A histidine on a strand supplies the only aromatic ring in a site otherwise made of polar, acidic and aliphatic residues. The site belongs to a DUF1488 domain-containing protein, and the binder is a nanobody (VHH).

Target sequence: MNNQHCIYRDHVIQAVVMEHPGIPTPWAAGCQITLADGHSTRRIPLPLRFAFLADLESAQRASLAHGKWLVDQHLDHGLSLPGAEQARAA

Starting nanobody: EVQLVESGGGLVQPGGSLTLSCAASGFTIPILYMAWYRQAPGKKRELVAGISFVGKTQYMDSVKGRFTISRDNAKNSVYLQMNSLRAEDTAVYYCAAAALEGGERRTYWGQGTLVTVSS

This is the structural model for those sequences.
């Protein structure tokens, strides 16, 4: 299954879930955020205590929820989004 | 399979107008940015205009006020309205689209459409 996405407050939030086989909760939740001007962050993993889930769909939901929270912190409270300094190459 | 198909190029007189279209197909993820580039013989490819998925635009200085980029996200299509064309606008115009695949930004290119501005 490919990762899901949503559009939230002029940002695209993409779930970027990674599989770590061999443990009971193998799905590592994380997101990537694209700003309104088209610049994207690097992958942002969820905080460690919430990062590993038992099924893919739950990891995708957690990834999108965390991305929305990050966008809120960025817009409402000035939090810098990790890795958003990349130049827009074309 | 991902494809970008440009159309609308051709021969036009100075001062004329032309609309370029680019249709993207095969994307299963959002197209985060779409743009038109152009390349004249013997010159480097240069960004003409770009538009983000929310409609935020940028233009090279020499086309501001003459060219307008727009996109239709439902159709995964981008358009370039070119007005007040000059001989210097003669080039092959390329559509580009950017997406994030598995956390990696990738840029896809069309084959190009020729615009010739000549008397």
């Amino acid at each position: 299954m490919n990762n899901q996405h949503c559009i939230y407050r002029d940002h695209v939030i993409q779930a970027v879930v990674m599989e770590h086989p061999g443990i009971p909760t193998p799905w590592a939740a994380g997101c990537q955020i694209t700003l309104a001007d088209g610049h994207s962050t690097r992958r942002i993993p969820l905080p460690l205590r919430f990062a590993f889930l038992a099924d893919l769909e739950s990891a995708q939901r957690a990834s999108l929820a965390h991305g929305k929270w990050l966008v809120d912190q960025h817009l409402d409270h000035g939090l810098s989004l990790p890795g958003a300094e990349q130049a827009r190459a074309a | 399979e991902v494809q970008l198909v440009e159309s609308g190029g051709g021969l036009v007189q100075p001062g004329g107008s032309l609309t370029l279209s680019c249709a993207a197909s095969g994307f299963t993820i959002p197209i985060l940015y779409m743009a038109w580039y152009r390349q004249a013989p013997g010159k480097k490819r240069e960004l003409v205009a770009g538009i983000s998925f929310v409609g935020k635009t940028q233009y090279m200085d020499s086309v501001k006020g003459r060219f307008t980029i727009s996109r239709d996200n439902a159709k995964n299509s981008v358009y370039l309205q070119m007005n007040s064309l000059r001989a210097e606008d003669t080039a092959v115009y390329y559509c580009a689209a950017a997406a994030l695949e598995g956390g990696e930004r990738r840029t896809y290119w069309g084959q190009g459409t020729l615009v010739t501005v000549s008397s």

Every structure and outcome here is computed, and none is measured. Numbering runs sequentially along each chain and follows no antibody scheme. Each round makes a substitution in the reference, meaning the best nanobody so far, and is compared with it.

## Round 1: Y33A

What does Y33A in CDR1 do? The variant is predicted to bind much more weakly. Binder Y33 rests against target R88, and with alanine the complex has no reliable pose. The ring may provide support that a methyl group cannot.

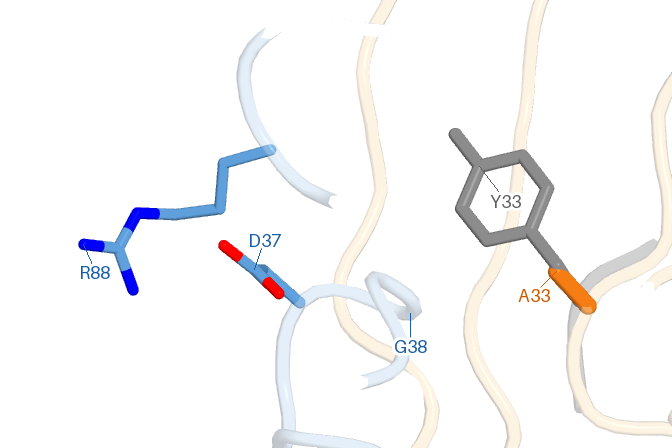
Y33A is shown with the old side chain gray, the new one orange, and target D37, G38 and R88 blue. Each close-up shows one of several predicted models, with close polar atoms joined by dashes; a bond that most other predictions lack is treated as absent in the text.

## Round 2: P30E

How does P30E in CDR1 fare? Much weaker binding is predicted. The proline lies against target H5, whereas the glutamate variant cannot be placed confidently. A flexible, charged chain probably replaces neither the ring's packing nor its restraint on the loop.

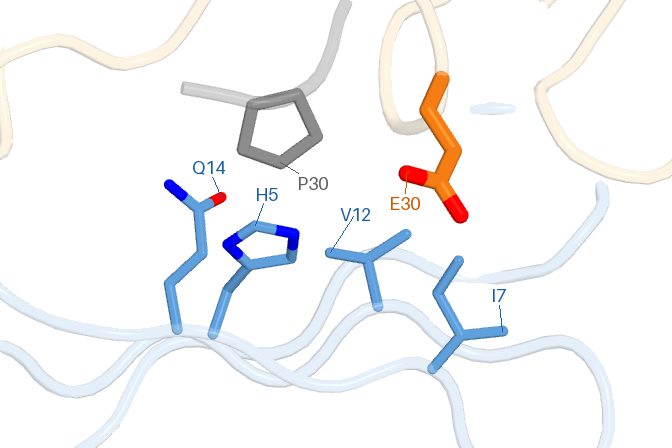
P30E is overlaid on the reference pose near target H5, I7 and V12.

## Round 3: G103W

What follows from G103W in CDR3? This design is expected to bind far more weakly. The glycine backbone hydrogen-bonds to target Q32, and tryptophan leaves the pose uncertain. That close approach may need glycine's small size or backbone freedom.

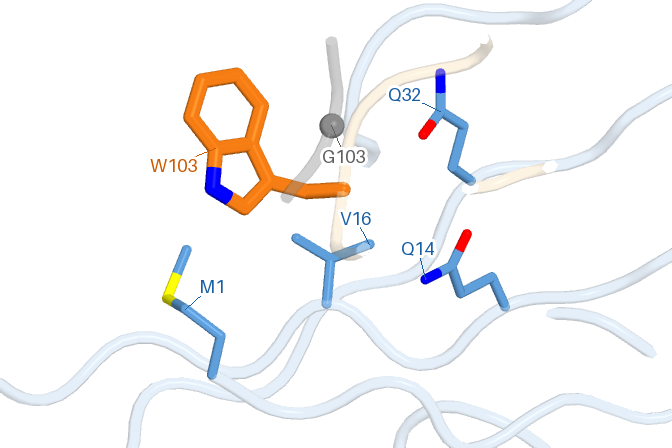
G103W appears with target Q14, V16 and Q32.

## Round 4: R105S

Does R105S in CDR3 change the prediction? Yes, to much weaker binding. Arginine hydrogen-bonds to the target's G38 backbone and to S40, while the serine variant has no dependable pose. Serine is presumably too short to reach those partners.

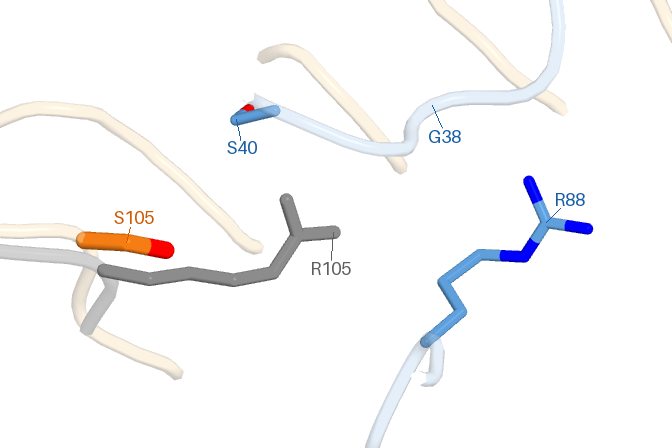
R105S is superimposed on the reference pose beside target G38, S40 and R88.

## Round 5: L32F

What happens with L32F in CDR1? Predicted binding is far weaker. Leucine nestles against target V12 and T34, and no convincing arrangement emerges with phenylalanine. Both side chains are hydrophobic, which suggests that size and shape matter here.

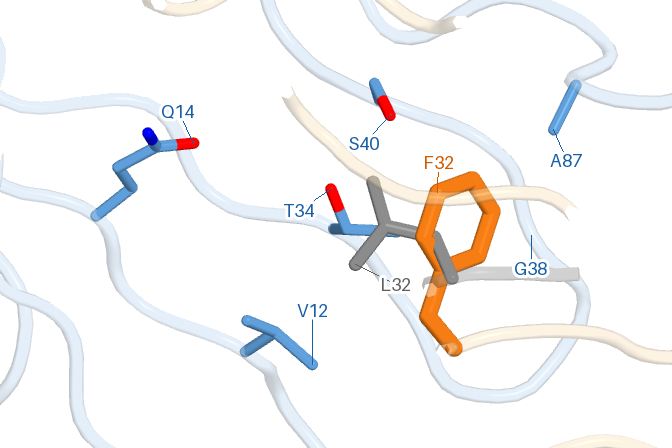
L32F is drawn with target V12, Q14 and T34.

## Round 6: L32R

And L32R at the same position? It is predicted to bind much more weakly too. The fit against target V12 and T34 gives way to an uncertain pose, plausibly because a long, charged chain suits their methyl groups poorly.

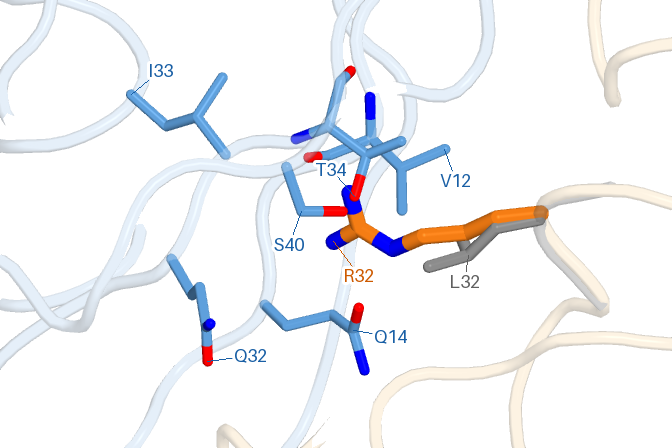
L32R is laid over the reference pose near target V12, Q14 and T34.

## Round 7: R105W

How does R105W in CDR3 compare? Modelled binding is much weaker, so the starting design remains the reference. The variant has no trustworthy pose. A rigid indole probably cannot reproduce arginine's hydrogen bonds to target G38 and S40.

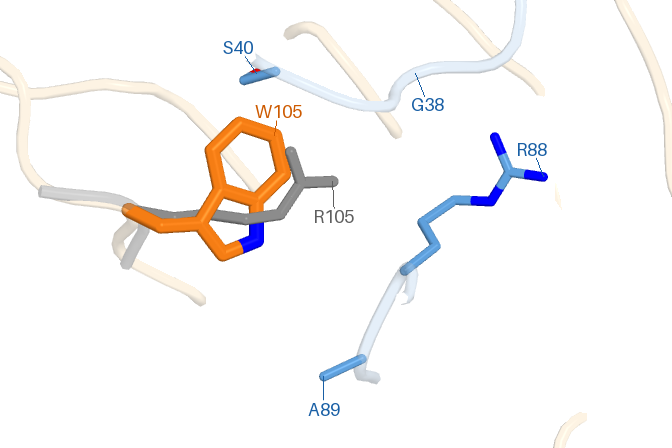
R105W is overlaid on the reference pose by target G38, S40 and R88.

## Round 8: G102N

What is the effect of G102N in CDR3? The variant is predicted to bind more tightly and becomes the reference. Glycine only grazes target V16, and asparagine only grazes target N2. Later models of designs carrying this asparagine show a hydrogen bond to N2, but the faint contacts here do not explain the gain.

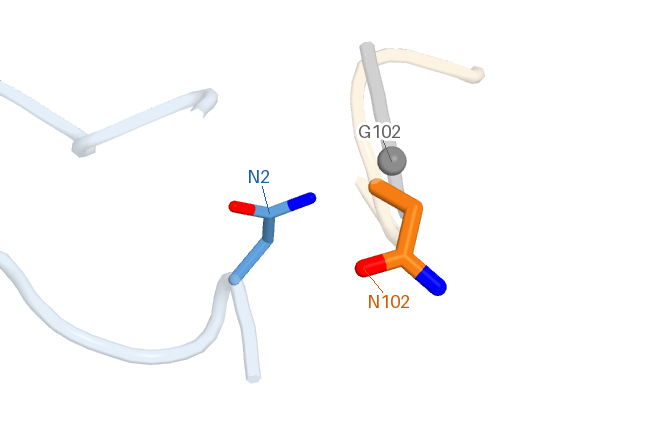
G102N is shown beside target N2.

## Round 9: L100N

Where does L100N, also in CDR3, lead? It gives far tighter predicted binding, and the reference now carries L100N+G102N. Leucine sits against target Q14, Q32 and S40, with a backbone hydrogen bond to Q14. Asparagine keeps that bond and the packing on Q32, and adds hydrogen bonds to Q14, Q32 and S40. Binder P30 also gains contact with target V12. The likely reason for the gain is that an amide of roughly leucine's size can satisfy polar groups that leucine merely covers.

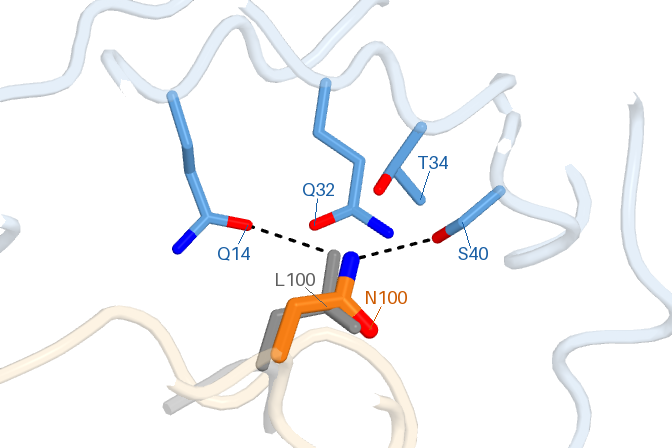
L100N appears among target Q14, Q32, T34 and S40.

## Round 10: N100Y

What does N100Y do at that position? The design is predicted to bind far more weakly. The network with target Q14, Q32 and S40 gives way to an unreliable pose. Tyrosine can hydrogen-bond, but its ring probably carries the hydroxyl too far out.

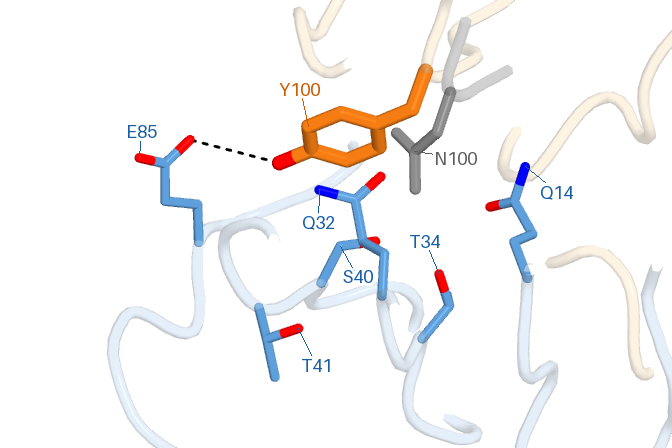
N100Y is drawn with target Q14, Q32 and S40.

## Round 11: R105Q

How does R105Q in CDR3 turn out? Much weaker binding is expected. Glutamine merely brushes target G38, without arginine's hydrogen bonds to G38 and S40, and binder P30 loses target V12. Polarity alone seems insufficient without arginine's reach and guanidinium group.

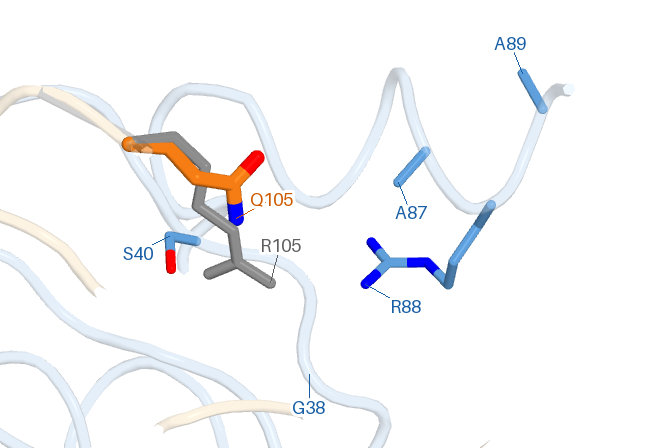
R105Q is shown near target G38, S40 and R88.

## Round 12: Y33E

What comes of Y33E in CDR1? The variant is predicted to bind more weakly. In the current reference, tyrosine only skims target D37 and G38, while glutamate packs against G38, so the contacts do not account for the loss. The missing ring, or a negative charge near target D37, may contribute.

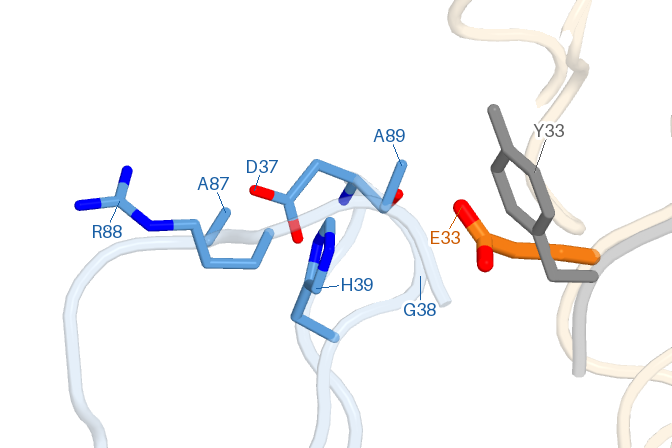
Y33E appears with target D37, G38 and R88.

## Round 13: V54T

Does V54T in CDR2 shift the result? Predicted binding is about the same, and the reference keeps valine. Threonine, similar in shape, preserves the packing against target D10 and A36 and adds a hydrogen bond to the A36 backbone. Binder N102 loses its bond to target N2, perhaps offsetting that addition.

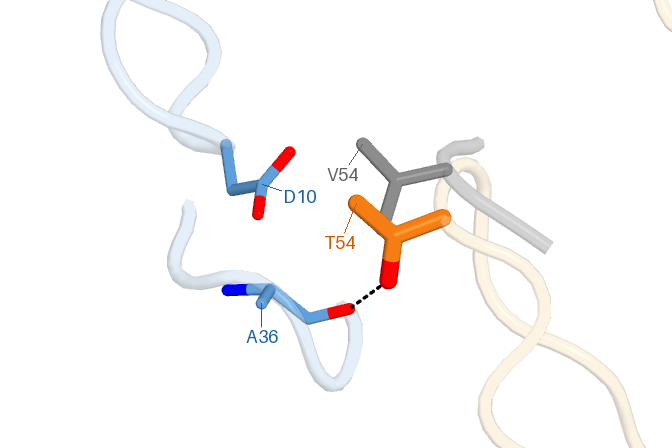
V54T is drawn beside target D10 and A36.

## Round 14: Q58E

What about Q58E in the framework? It leaves predicted binding essentially unchanged and is not carried forward. Glutamine has no consistent target partner in this reference, whereas glutamate packs against target R88 and forms a salt bridge. Such a pair may barely repay the cost of shedding water.

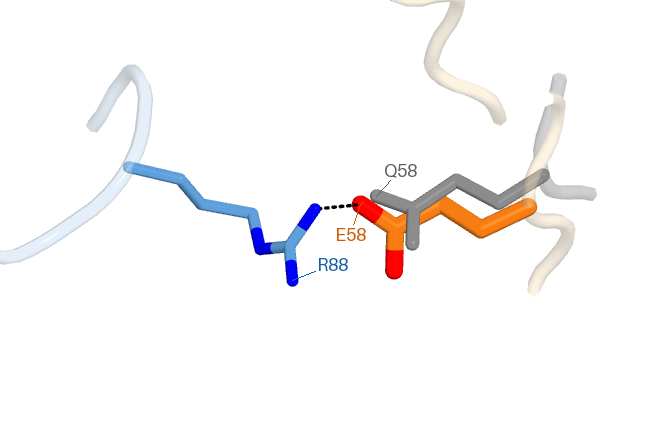
Q58E is shown with target R88.

## Round 15: R105E

How does the design respond to R105E in CDR3? It is predicted to bind much more weakly. A salt bridge to target R88 replaces the hydrogen bonds to target G38 and S40. Binder L47 gains contact with target A90, but binder N100 loses a hydrogen bond to target Q14. Contacts near the target's C-terminus apparently cannot make up for these losses.

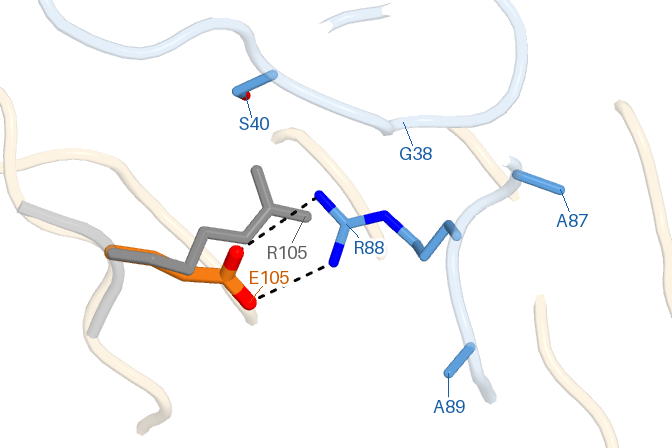
R105E appears near target G38, S40 and R88.

## Round 16: P30Q

What results from P30Q in CDR1? Computed binding is far weaker. Proline lies against target H5 and V12, while glutamine scarcely reaches target I7. Binder I31 moves onto target H5, I7 and V12, but binder I29 loses target N3, and binder L32 loses target V12 and T34. As with P30E, this suggests that proline holds the loop in position.

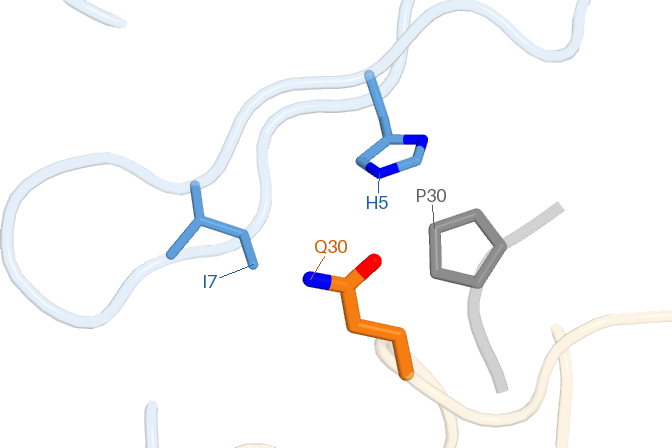
P30Q is shown near target H5 and I7, with the old binder laid onto the new pose.

## Round 17: V54Y

How does V54Y in CDR2 perform? The prediction is for much weaker binding. Tyrosine retains valine's contacts with target D10 and A36, reaches target I7 and H11, and hydrogen-bonds to the H11 backbone. Meanwhile binder N100 loses hydrogen bonds to target Q14 and Q32. The larger ring may shift the whole nanobody at CDR3's expense.

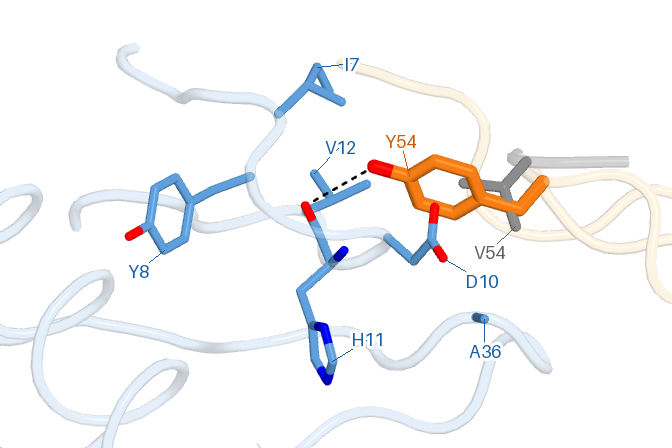
V54Y is drawn among target I7, D10, H11 and A36.

## Round 18: L32Y

What does L32Y bring to CDR1? This variant is expected to bind far more weakly. Leucine's packing on target V12 and T34 is replaced by an unsettled pose. Like phenylalanine and arginine, tyrosine is probably too large here.

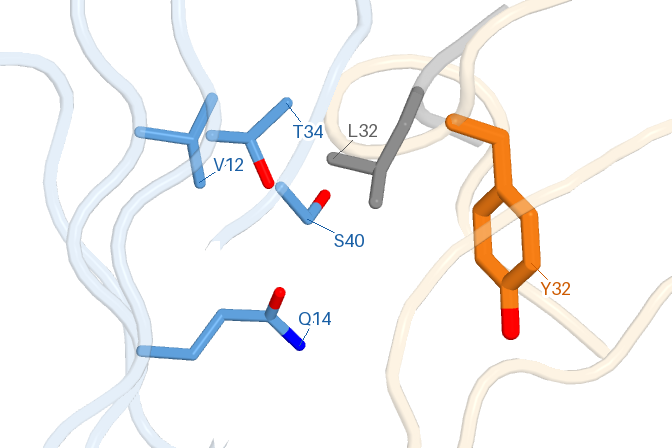
L32Y appears with target V12, Q14 and T34.

## Round 19: R105W

How does R105W behave alongside L100N+G102N? Again it is predicted to bind much more weakly. Arginine still bonds to target G38 and S40 in this reference, and tryptophan again yields no credible pose. The nearby asparagines apparently do not make arginine dispensable.

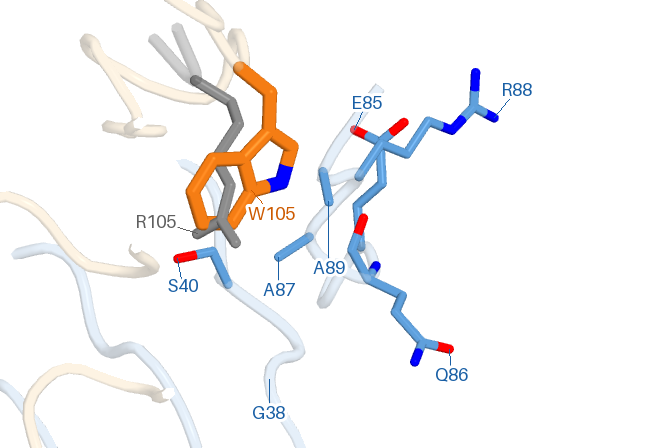
R105W is shown beside target G38, S40 and R88.

## What the predictions favor

The best design overall is L100N+G102N, which has a confidently modelled interface and is predicted to bind far more tightly than the start.

Final nanobody: EVQLVESGGGLVQPGGSLTLSCAASGFTIPILYMAWYRQAPGKKRELVAGISFVGKTQYMDSVKGRFTISRDNAKNSVYLQMNSLRAEDTAVYYCAAAANENGERRTYWGQGTLVTVSS

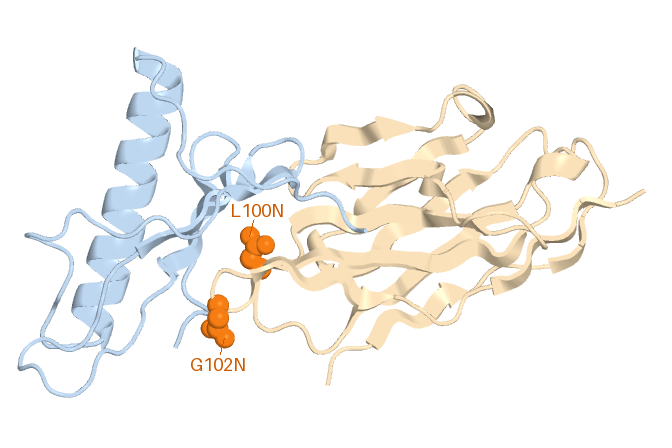
The final complex has the target in pale blue and the binder in pale orange, with L100N+G102N as orange spheres.

In CDR3, the predictions favor well-placed hydrogen bonds: a compact amide at binder position 100 for target Q14, Q32 and S40, glycine at 103 beside target Q32, and arginine at 105 for target G38 and S40. Asparagine at 102, near target N2, adds a smaller predicted gain.

In CDR1, they favor proline at 30 against target H5 and V12, leucine at 32 against target V12 and T34, and tyrosine over alanine or glutamate at 33. In CDR2, a small branched side chain at 54, valine or threonine, suits target D10 and A36. Binder I29, S52, F53 and K56 also touch the target but are untested.

The predictions argue against bulky side chains at binder positions 32, 54, 100 and 103, and against replacing P30 or R105. They also give no advantage to a new salt bridge with target R88, or to extra packing that disturbs the hydrogen bonds of binder N100.